The target is a BAH domain-containing protein from Phaseoleae, possibly a single domain of it: MKNVPFVVGDHVTMRPPDTNKPPYVARVEKIEPCRKNDVKVHVRWYYRPEDSIGGRRRFHGVKELFLSDHYDVQSAHAIEGKCVVHSFKNYTKLQDVAAEDYYYRFEYKAATGTFTPDRVVV

The starting design is a minibinder of 63 residues: GMSDEEIRADAKEILREDFGVDSEEVIEMLLTHIVPGKTLPYPPETREDLREVLKELVDFFRQ

Modelled complex:
């Protein structure tokens, strides 16, 4: 873990198993102190469209993530840094998009590959 | 590629004529999902490119 403070509610980037892959993105849900070098964090994963069952669609943005229902427990040592995952509305208002800026507009059910859609009928 | 003004105007026409989306409220909602440089990675090069993007968007919401 880099020496960067974080709290519950922060969004973090986490080390992927293959260094050729982009970092994982998660929201910190809970922090459990334990031994001095082994802090556990409970996270809620964001999925990249490429990692979803349905795959990336042409209208999915480069910085788009899906807020999943997949929770996990990770070592804080896996955290590489902080990021920001904006609401869809706020993201479209940004003047400049930095490398650490992401957004979501859809919630994703990891087991079924389904989304919580808008209630507006198309 | 297409300008922002062209994208907006053509998208409304395509949604109405090609996909049967008649509600202005729904059209405006769908347009929020295709913001060039933010949510849409590249401006469409042609009207046909735009139609293909809109087809995927409409199909996604109609699932």
């Amino acid at each position: 873990m880099k020496n960067v403070p974080f709290v519950v509610g922060d969004h973090v980037t986490m080390r992927p198993p293959d260094t050729n892959k982009p970092p994982y993105v998660a929201r910190v849900e809970k922090i459990e102190p334990c031994r001095k070098n082994d802090v556990k964090v409970h996270v809620r994963w964001y999925y990249r469209p490429e990692d979803s069952i349905g795959g990336r669609r042409r209208f999915h943005g480069v910085k788009e993530l899906f807020l999943s229902d997949h929770y996990d427990v990770q070592s804080a040592h896996a955290i590489e840094g902080k990021c920001v995952v904006h609401s869809f509305k706020n993201y479209t208002k940004l003047q400049d998009v930095a490398a650490e800026d992401y957004y979501y507009r859809f919630e994703y059910k990891a087991a079924t590959g389904t989304f919580t859609p808008d209630r507006v009928v198309v | 590629g297409m300008s922002d003004e062209e994208i907006r105007a053509d998208a409304k026409e395509i949604l109405r004529e090609d996909f049967g989306v008649d509600s202005e409220e729904v059209i405006e909602m769908l347009l929020t999902h295709i913001v060039p440089g933010k949510t849409l990675p590249y401006p469409p090069e042609t009207r046909e490119d735009l139609r293909e993007v809109l087809k995927e968007l409409v199909d996604f919401f109609r699932q």

The site combines loops with short stretches of helix and strand. One target loop runs through R58, F59, H60, G61 and V62, offering positive charge, an aromatic ring and backbone groups for hydrogen bonding. The target's F88, F106, F115, V120 and V122 add nonpolar surface, and R105 another charge. The binder meets this site with its second and third helices and the loop between them. All structures here come from a model, and every effect on binding is computed from them rather than measured.

## Mutant 1: H33M

The binder's H33, in the second helix, rests against target F88, R105 and F106 and hydrogen-bonds to R105. Its replacement with methionine is predicted to destabilize the complex, so the starting design remains the current lead. M33 still reaches F88 and R105, but loses F106 and the hydrogen bond. A flexible chain may fit here less well than a flat ring.

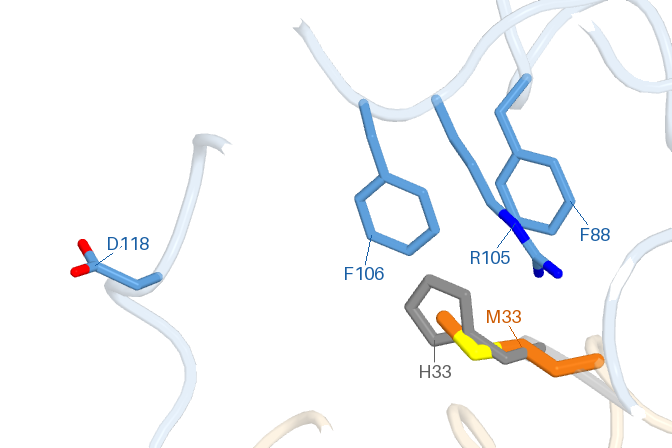
H33M, with the old side chain in gray, the new one in orange, and target F88, R105, F106 and D118 in blue. Only one of the repeated predictions is pictured each time, with dashes for its possible hydrogen bonds; the description keeps to bonds found in a majority of the models.

## Mutant 2: F60Y

In the binder's third helix, F60 lies against target F59, F106 and F115. When it becomes tyrosine, computed binding goes down sharply. The model cannot place this mutant with confidence, so there are no new contacts to interpret. The added hydroxyl may lack room or a polar partner among the target's rings.

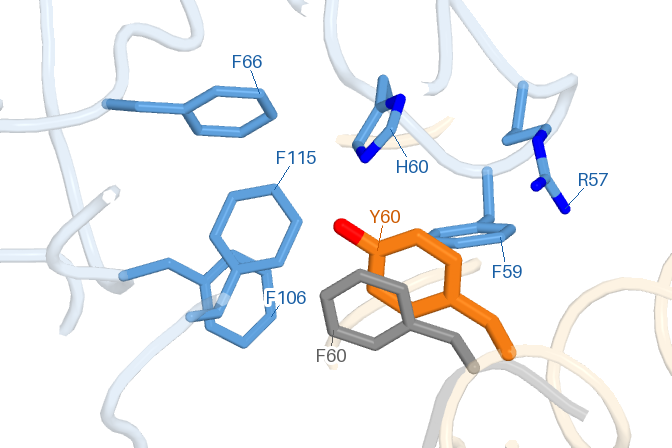
F60Y among target R57, F59, H60, F66, F106 and F115.

## Mutant 3: F60V

Valine replaces the same binder ring within the target's phenylalanine cluster. By the model, the mutant is less likely to bind. V60 keeps target F59 and F106 but loses F115, probably because it is too short. Contacts gained elsewhere, including a hydrogen bond from binder Q63 to the backbone of target F115, do not compensate.

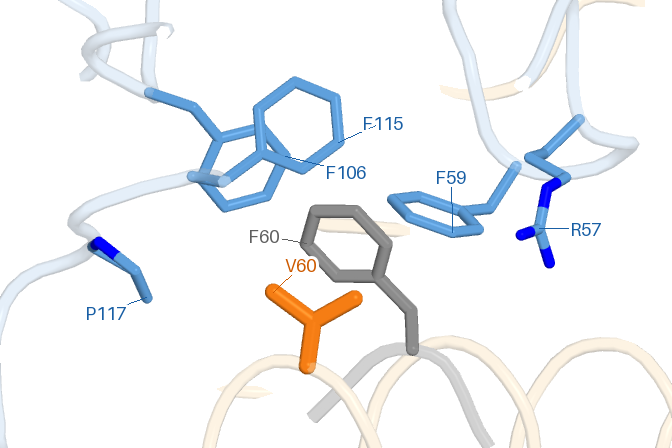
F60V with target R57, F59, F106, F115 and P117.

## Mutant 4: H33F

Phenylalanine takes the place of binder H33, which touches target F88 and F106 and hydrogen-bonds to R105. The replacement is predicted to stabilize the complex, and this mutant becomes the current lead. F33 keeps target R105 and F106 and exchanges F88 for F59. The histidine's hydrogen bond goes, but the backbone of binder T32 gains one to R105. A nonpolar ring plausibly joins the aromatic cluster more readily.

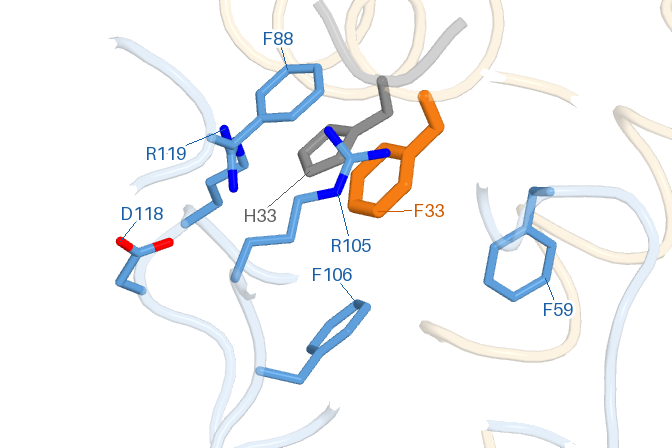
H33F with target residues including F59, F88, R105 and F106.

## Mutant 5: Y42E

Y42, in the binder's loop, hydrogen-bonds through its backbone to target R58. With glutamate here, computed binding goes down. E42 makes no lasting contact with the target, although its charge complements arginine. Because the lost bond belongs to the backbone, tyrosine may act by holding the loop in shape.

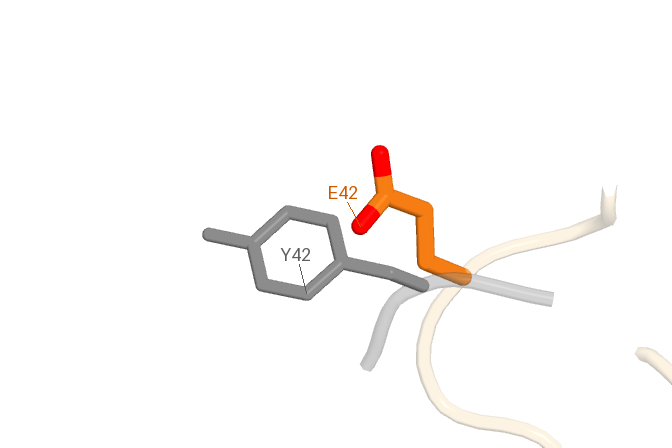
Y42E, with no target residue near enough to draw.

## Mutant 6: I34V

Binder I34, in the second helix, has no persistent contact with the target, and valine shortens it by one carbon. The model finds this mutant more likely to bind, and V34 joins F33 in the current lead. V34 also stays clear of the target, while binder V53 gains contact with target F59. The helices may settle differently, but no direct contact explains the result.

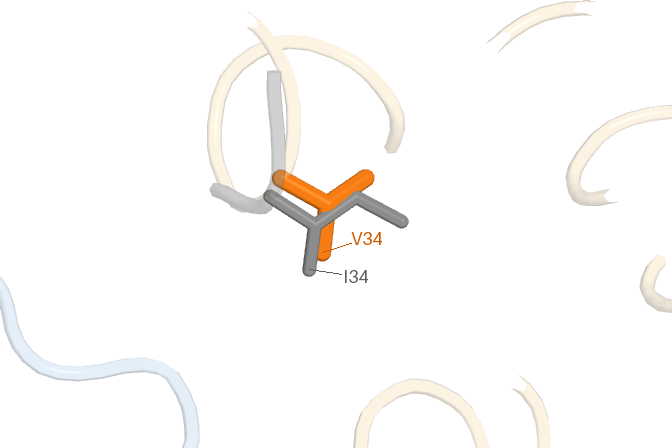
I34V, with no target residue within drawing distance.

## Mutant 7: L57R

L57, in the binder's third helix, leans on target F59. Arginine in its place is predicted to destabilize the complex severely, and no reliable bound arrangement emerges. The likely cost is that of burying a long, charged side chain where leucine supplies a nonpolar surface.

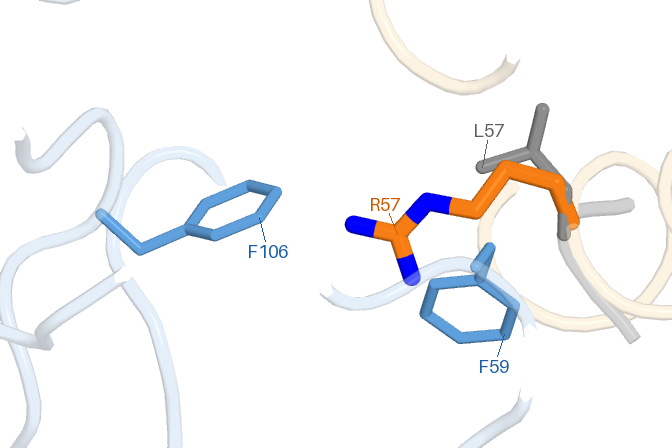
L57R beside target F59 and F106.

## Mutant 8: E56Y

Binder E56, also in the third helix, forms a salt bridge with target R57, hydrogen-bonds to the backbone of R58 and lies against R58 and F59. On replacement with tyrosine, computed binding falls steeply. Y56 retains only F59, and binder V53 loses its contact with that ring. The bulky side chain seems unable to follow the target loop as closely as glutamate does.

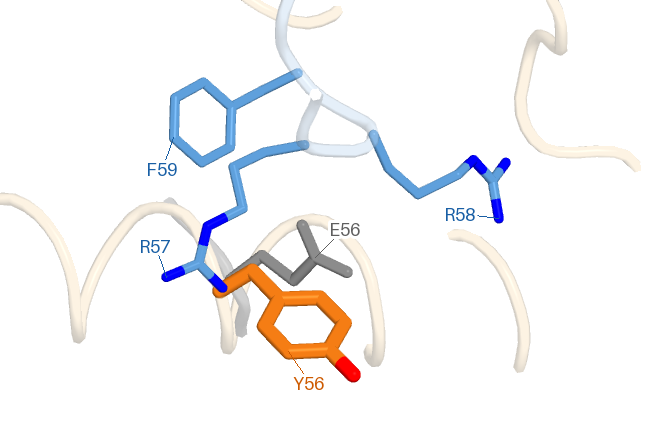
E56Y against target R57, R58 and F59.

## Mutant 9: T39L

In the current lead, loop residue T39 shares a backbone-to-backbone hydrogen bond with target V62. Leucine here is predicted to stabilize the complex, and it is carried forward with F33 and V34. L39 preserves the bond and adds contacts with target F88 and Y91. Its longer, nonpolar side chain probably covers an aromatic patch that threonine leaves unused.

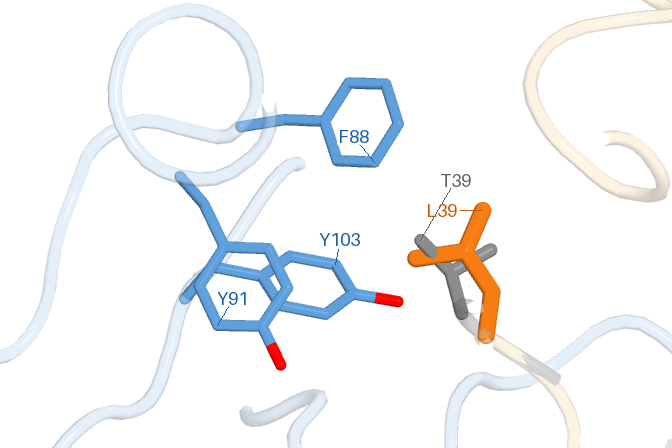
L39 replacing T39, with target F88, Y91 and Y103.

## Mutant 10: R62M

Near the binder's C terminus, R62 touches target V122 and hydrogen-bonds to its backbone. Methionine leaves computed binding about level and is not retained. M62 moves to target V120, and binder E25 picks up V122. Target R58 gains a salt bridge with binder E52 while losing its bonds to Y42 and D49. These exchanges may roughly cancel.

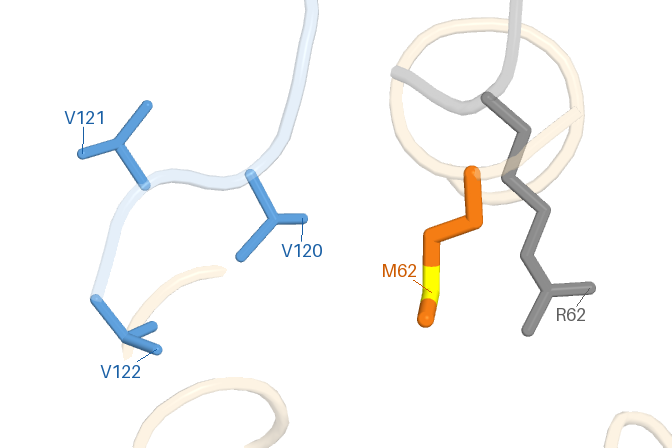
R62M near target V120, V121 and V122.

## Mutant 11: F60H

Histidine replaces binder F60, which still meets target F59, F106 and F115. By the model, the mutant is about as likely to bind, and the current lead stands. The new ring keeps all of those partners. Taken with tyrosine and valine, this suggests that a flat ring of suitable size matters more here than hydrophobicity alone.

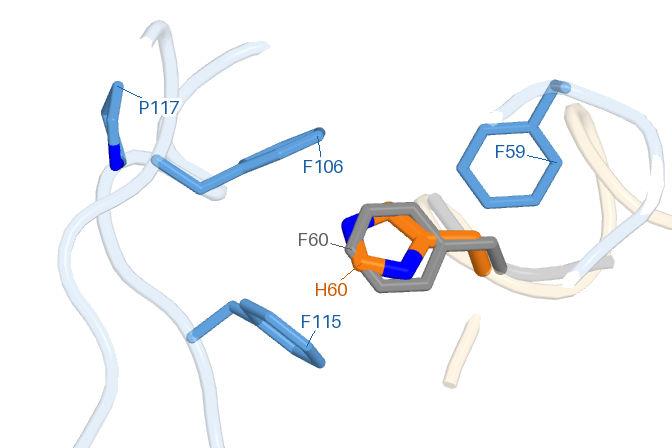
F60H among target F59, F106, F115 and P117.

## Mutant 12: E56N

Binder E56, with its salt bridge to target R57 and hydrogen bond to R58, becomes the shorter, neutral asparagine. Predicted stability is essentially unchanged, and the current lead keeps glutamate. N56 rests against target R57 and F59 without either bond. The large penalty for tyrosine therefore probably reflects bulk more than lost charge.

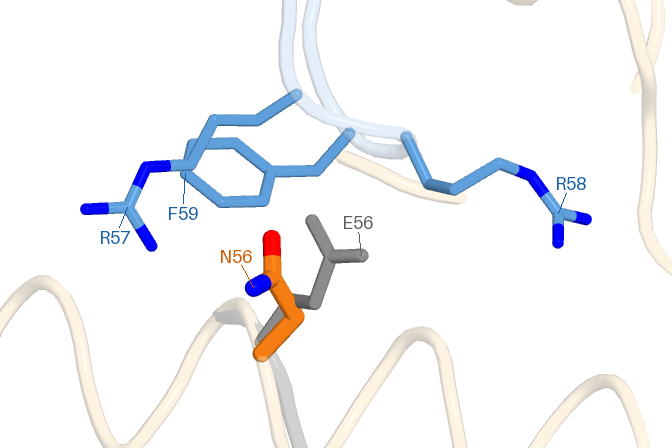
E56N beside target R57, R58 and F59.

## Mutant 13: F60I

Isoleucine is substituted for binder F60, the partner of target F59, F106 and F115. The model makes this mutant far less likely to bind. I60 touches only F59. As with valine, a side chain branched near the backbone seems a poor stand-in for a ring, although size alone cannot explain why isoleucine keeps less contact.

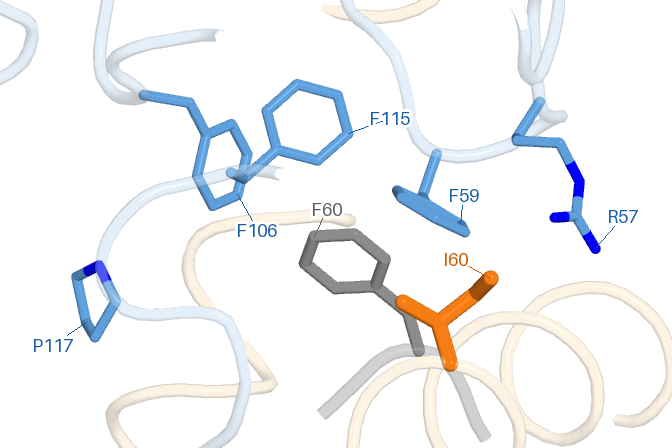
F60I with target R57, F59, F106, F115 and P117.

## Mutant 14: P43L

P43, in the binder's loop, only grazes target R58. Changing it to leucine is predicted to destabilize the complex. L43 has no consistent target contact, and R58 loses both its hydrogen bond to binder Y42 and its salt bridge with binder D49. Proline's rigidity may help position these neighbors.

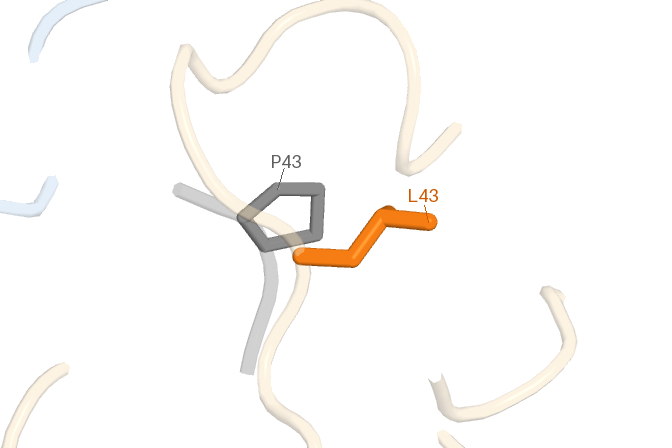
P43L, with no target residue close enough to show.

## Mutant 15: V53M

Binder V53, in the third helix, sits against target R58 and F59. With methionine, computed binding goes down. M53 keeps R58 but loses F59, and binder P41 parts from target G61. The longer side chain may crowd a space suited to a compact one.

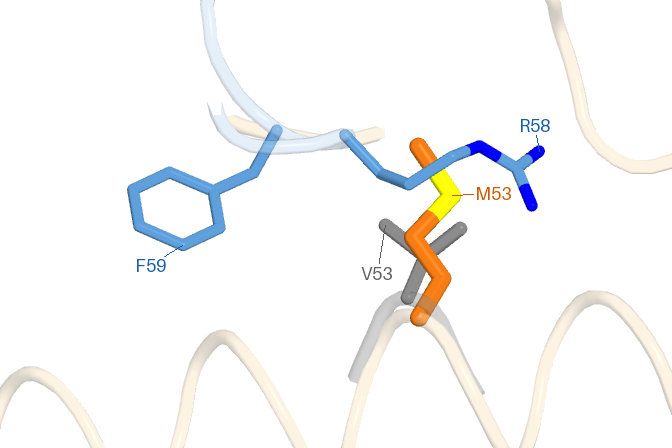
V53M next to target R58 and F59.

## Mutant 16: L40H

The binder's loop residue L40 contacts target F59 and is replaced with histidine. The mutant is less likely to bind, by the model. H40 keeps F59 and adds a hydrogen bond to the backbone of target H60, while binder P41 loses target G61. The new bond may not repay the cost of removing a polar ring from water.

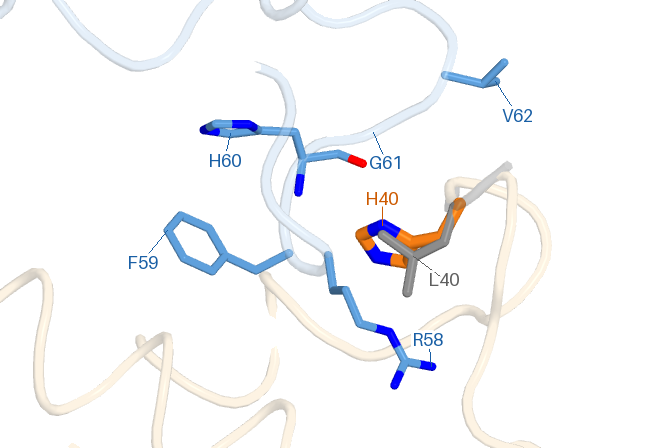
L40H along target R58, F59, H60, G61 and V62.

## Mutant 17: F33V

Binder F33 lies against target F59, R105 and F106. Valine here is predicted to destabilize the complex greatly. V33 keeps F59 and R105, even bonding to the latter through its backbone, but loses F106. Binder T32 loses target F88 and a hydrogen bond to R105, and binder E56 loses its salt bridge. Methionine also misses F106, suggesting that a ring reaching this residue supports the surrounding interface.

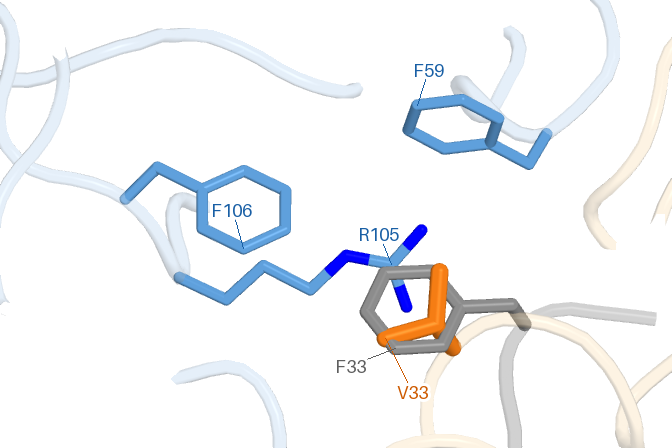
F33V with target F59, R105 and F106.

## Mutant 18: K38G

In the current lead, loop residue K38 merely brushes target V62. Removing its side chain with glycine makes no appreciable difference to computed binding, and the replacement is not kept. G38 has the same faint contact, so the lysine side chain probably contributes little here.

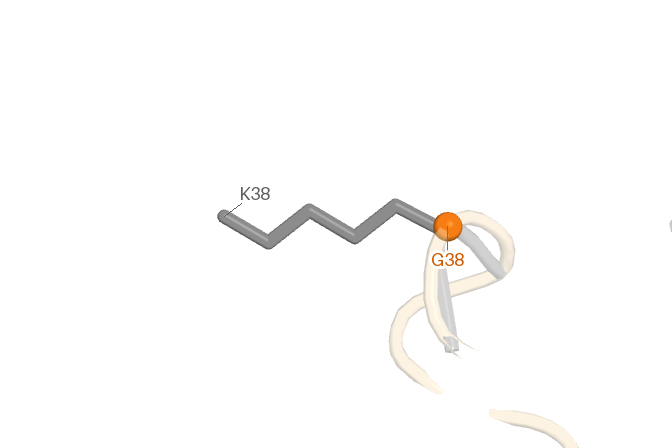
K38G, with no target residue near enough to appear.

## The resulting design and the target's preferences

The best design carries H33F, I34V and T39L. Its interface is modelled with confidence, and it is predicted to be far more likely to bind than the starting design.

Its sequence is: GMSDEEIRADAKEILREDFGVDSEEVIEMLLTFVVPGKLLPYPPETREDLREVLKELVDFFRQ

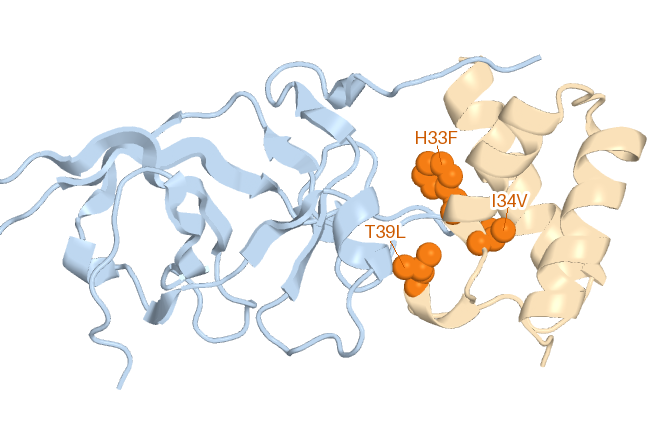
The whole final complex, with the target in pale blue, the binder in pale orange, and the side chains changed by H33F, I34V and T39L as orange spheres.

The predictions favor a binder that meets target F59, F106 and F115 with flat rings: phenylalanine at binder position 33, and phenylalanine or histidine at 60. Around them, the model prefers the binder's nonpolar L40, V53 and L57 against target F59, and leucine at 39 to reach target F88 and Y91 while keeping its backbone bond. Binder position 56 accepts glutamate or asparagine beside the target's arginines. The binder's V34, Y42 and P43 are also favored, probably for shaping the binder itself, whereas positions 38 and 62 tolerate the replacements tried.

In the binder, the predictions argue against aliphatic side chains at 33 or 60, tyrosine at 56 or 60, arginine at 57, histidine at 40, methionine at 53, and loop replacements at 42 or 43 that loosen the modelled hold on target R58.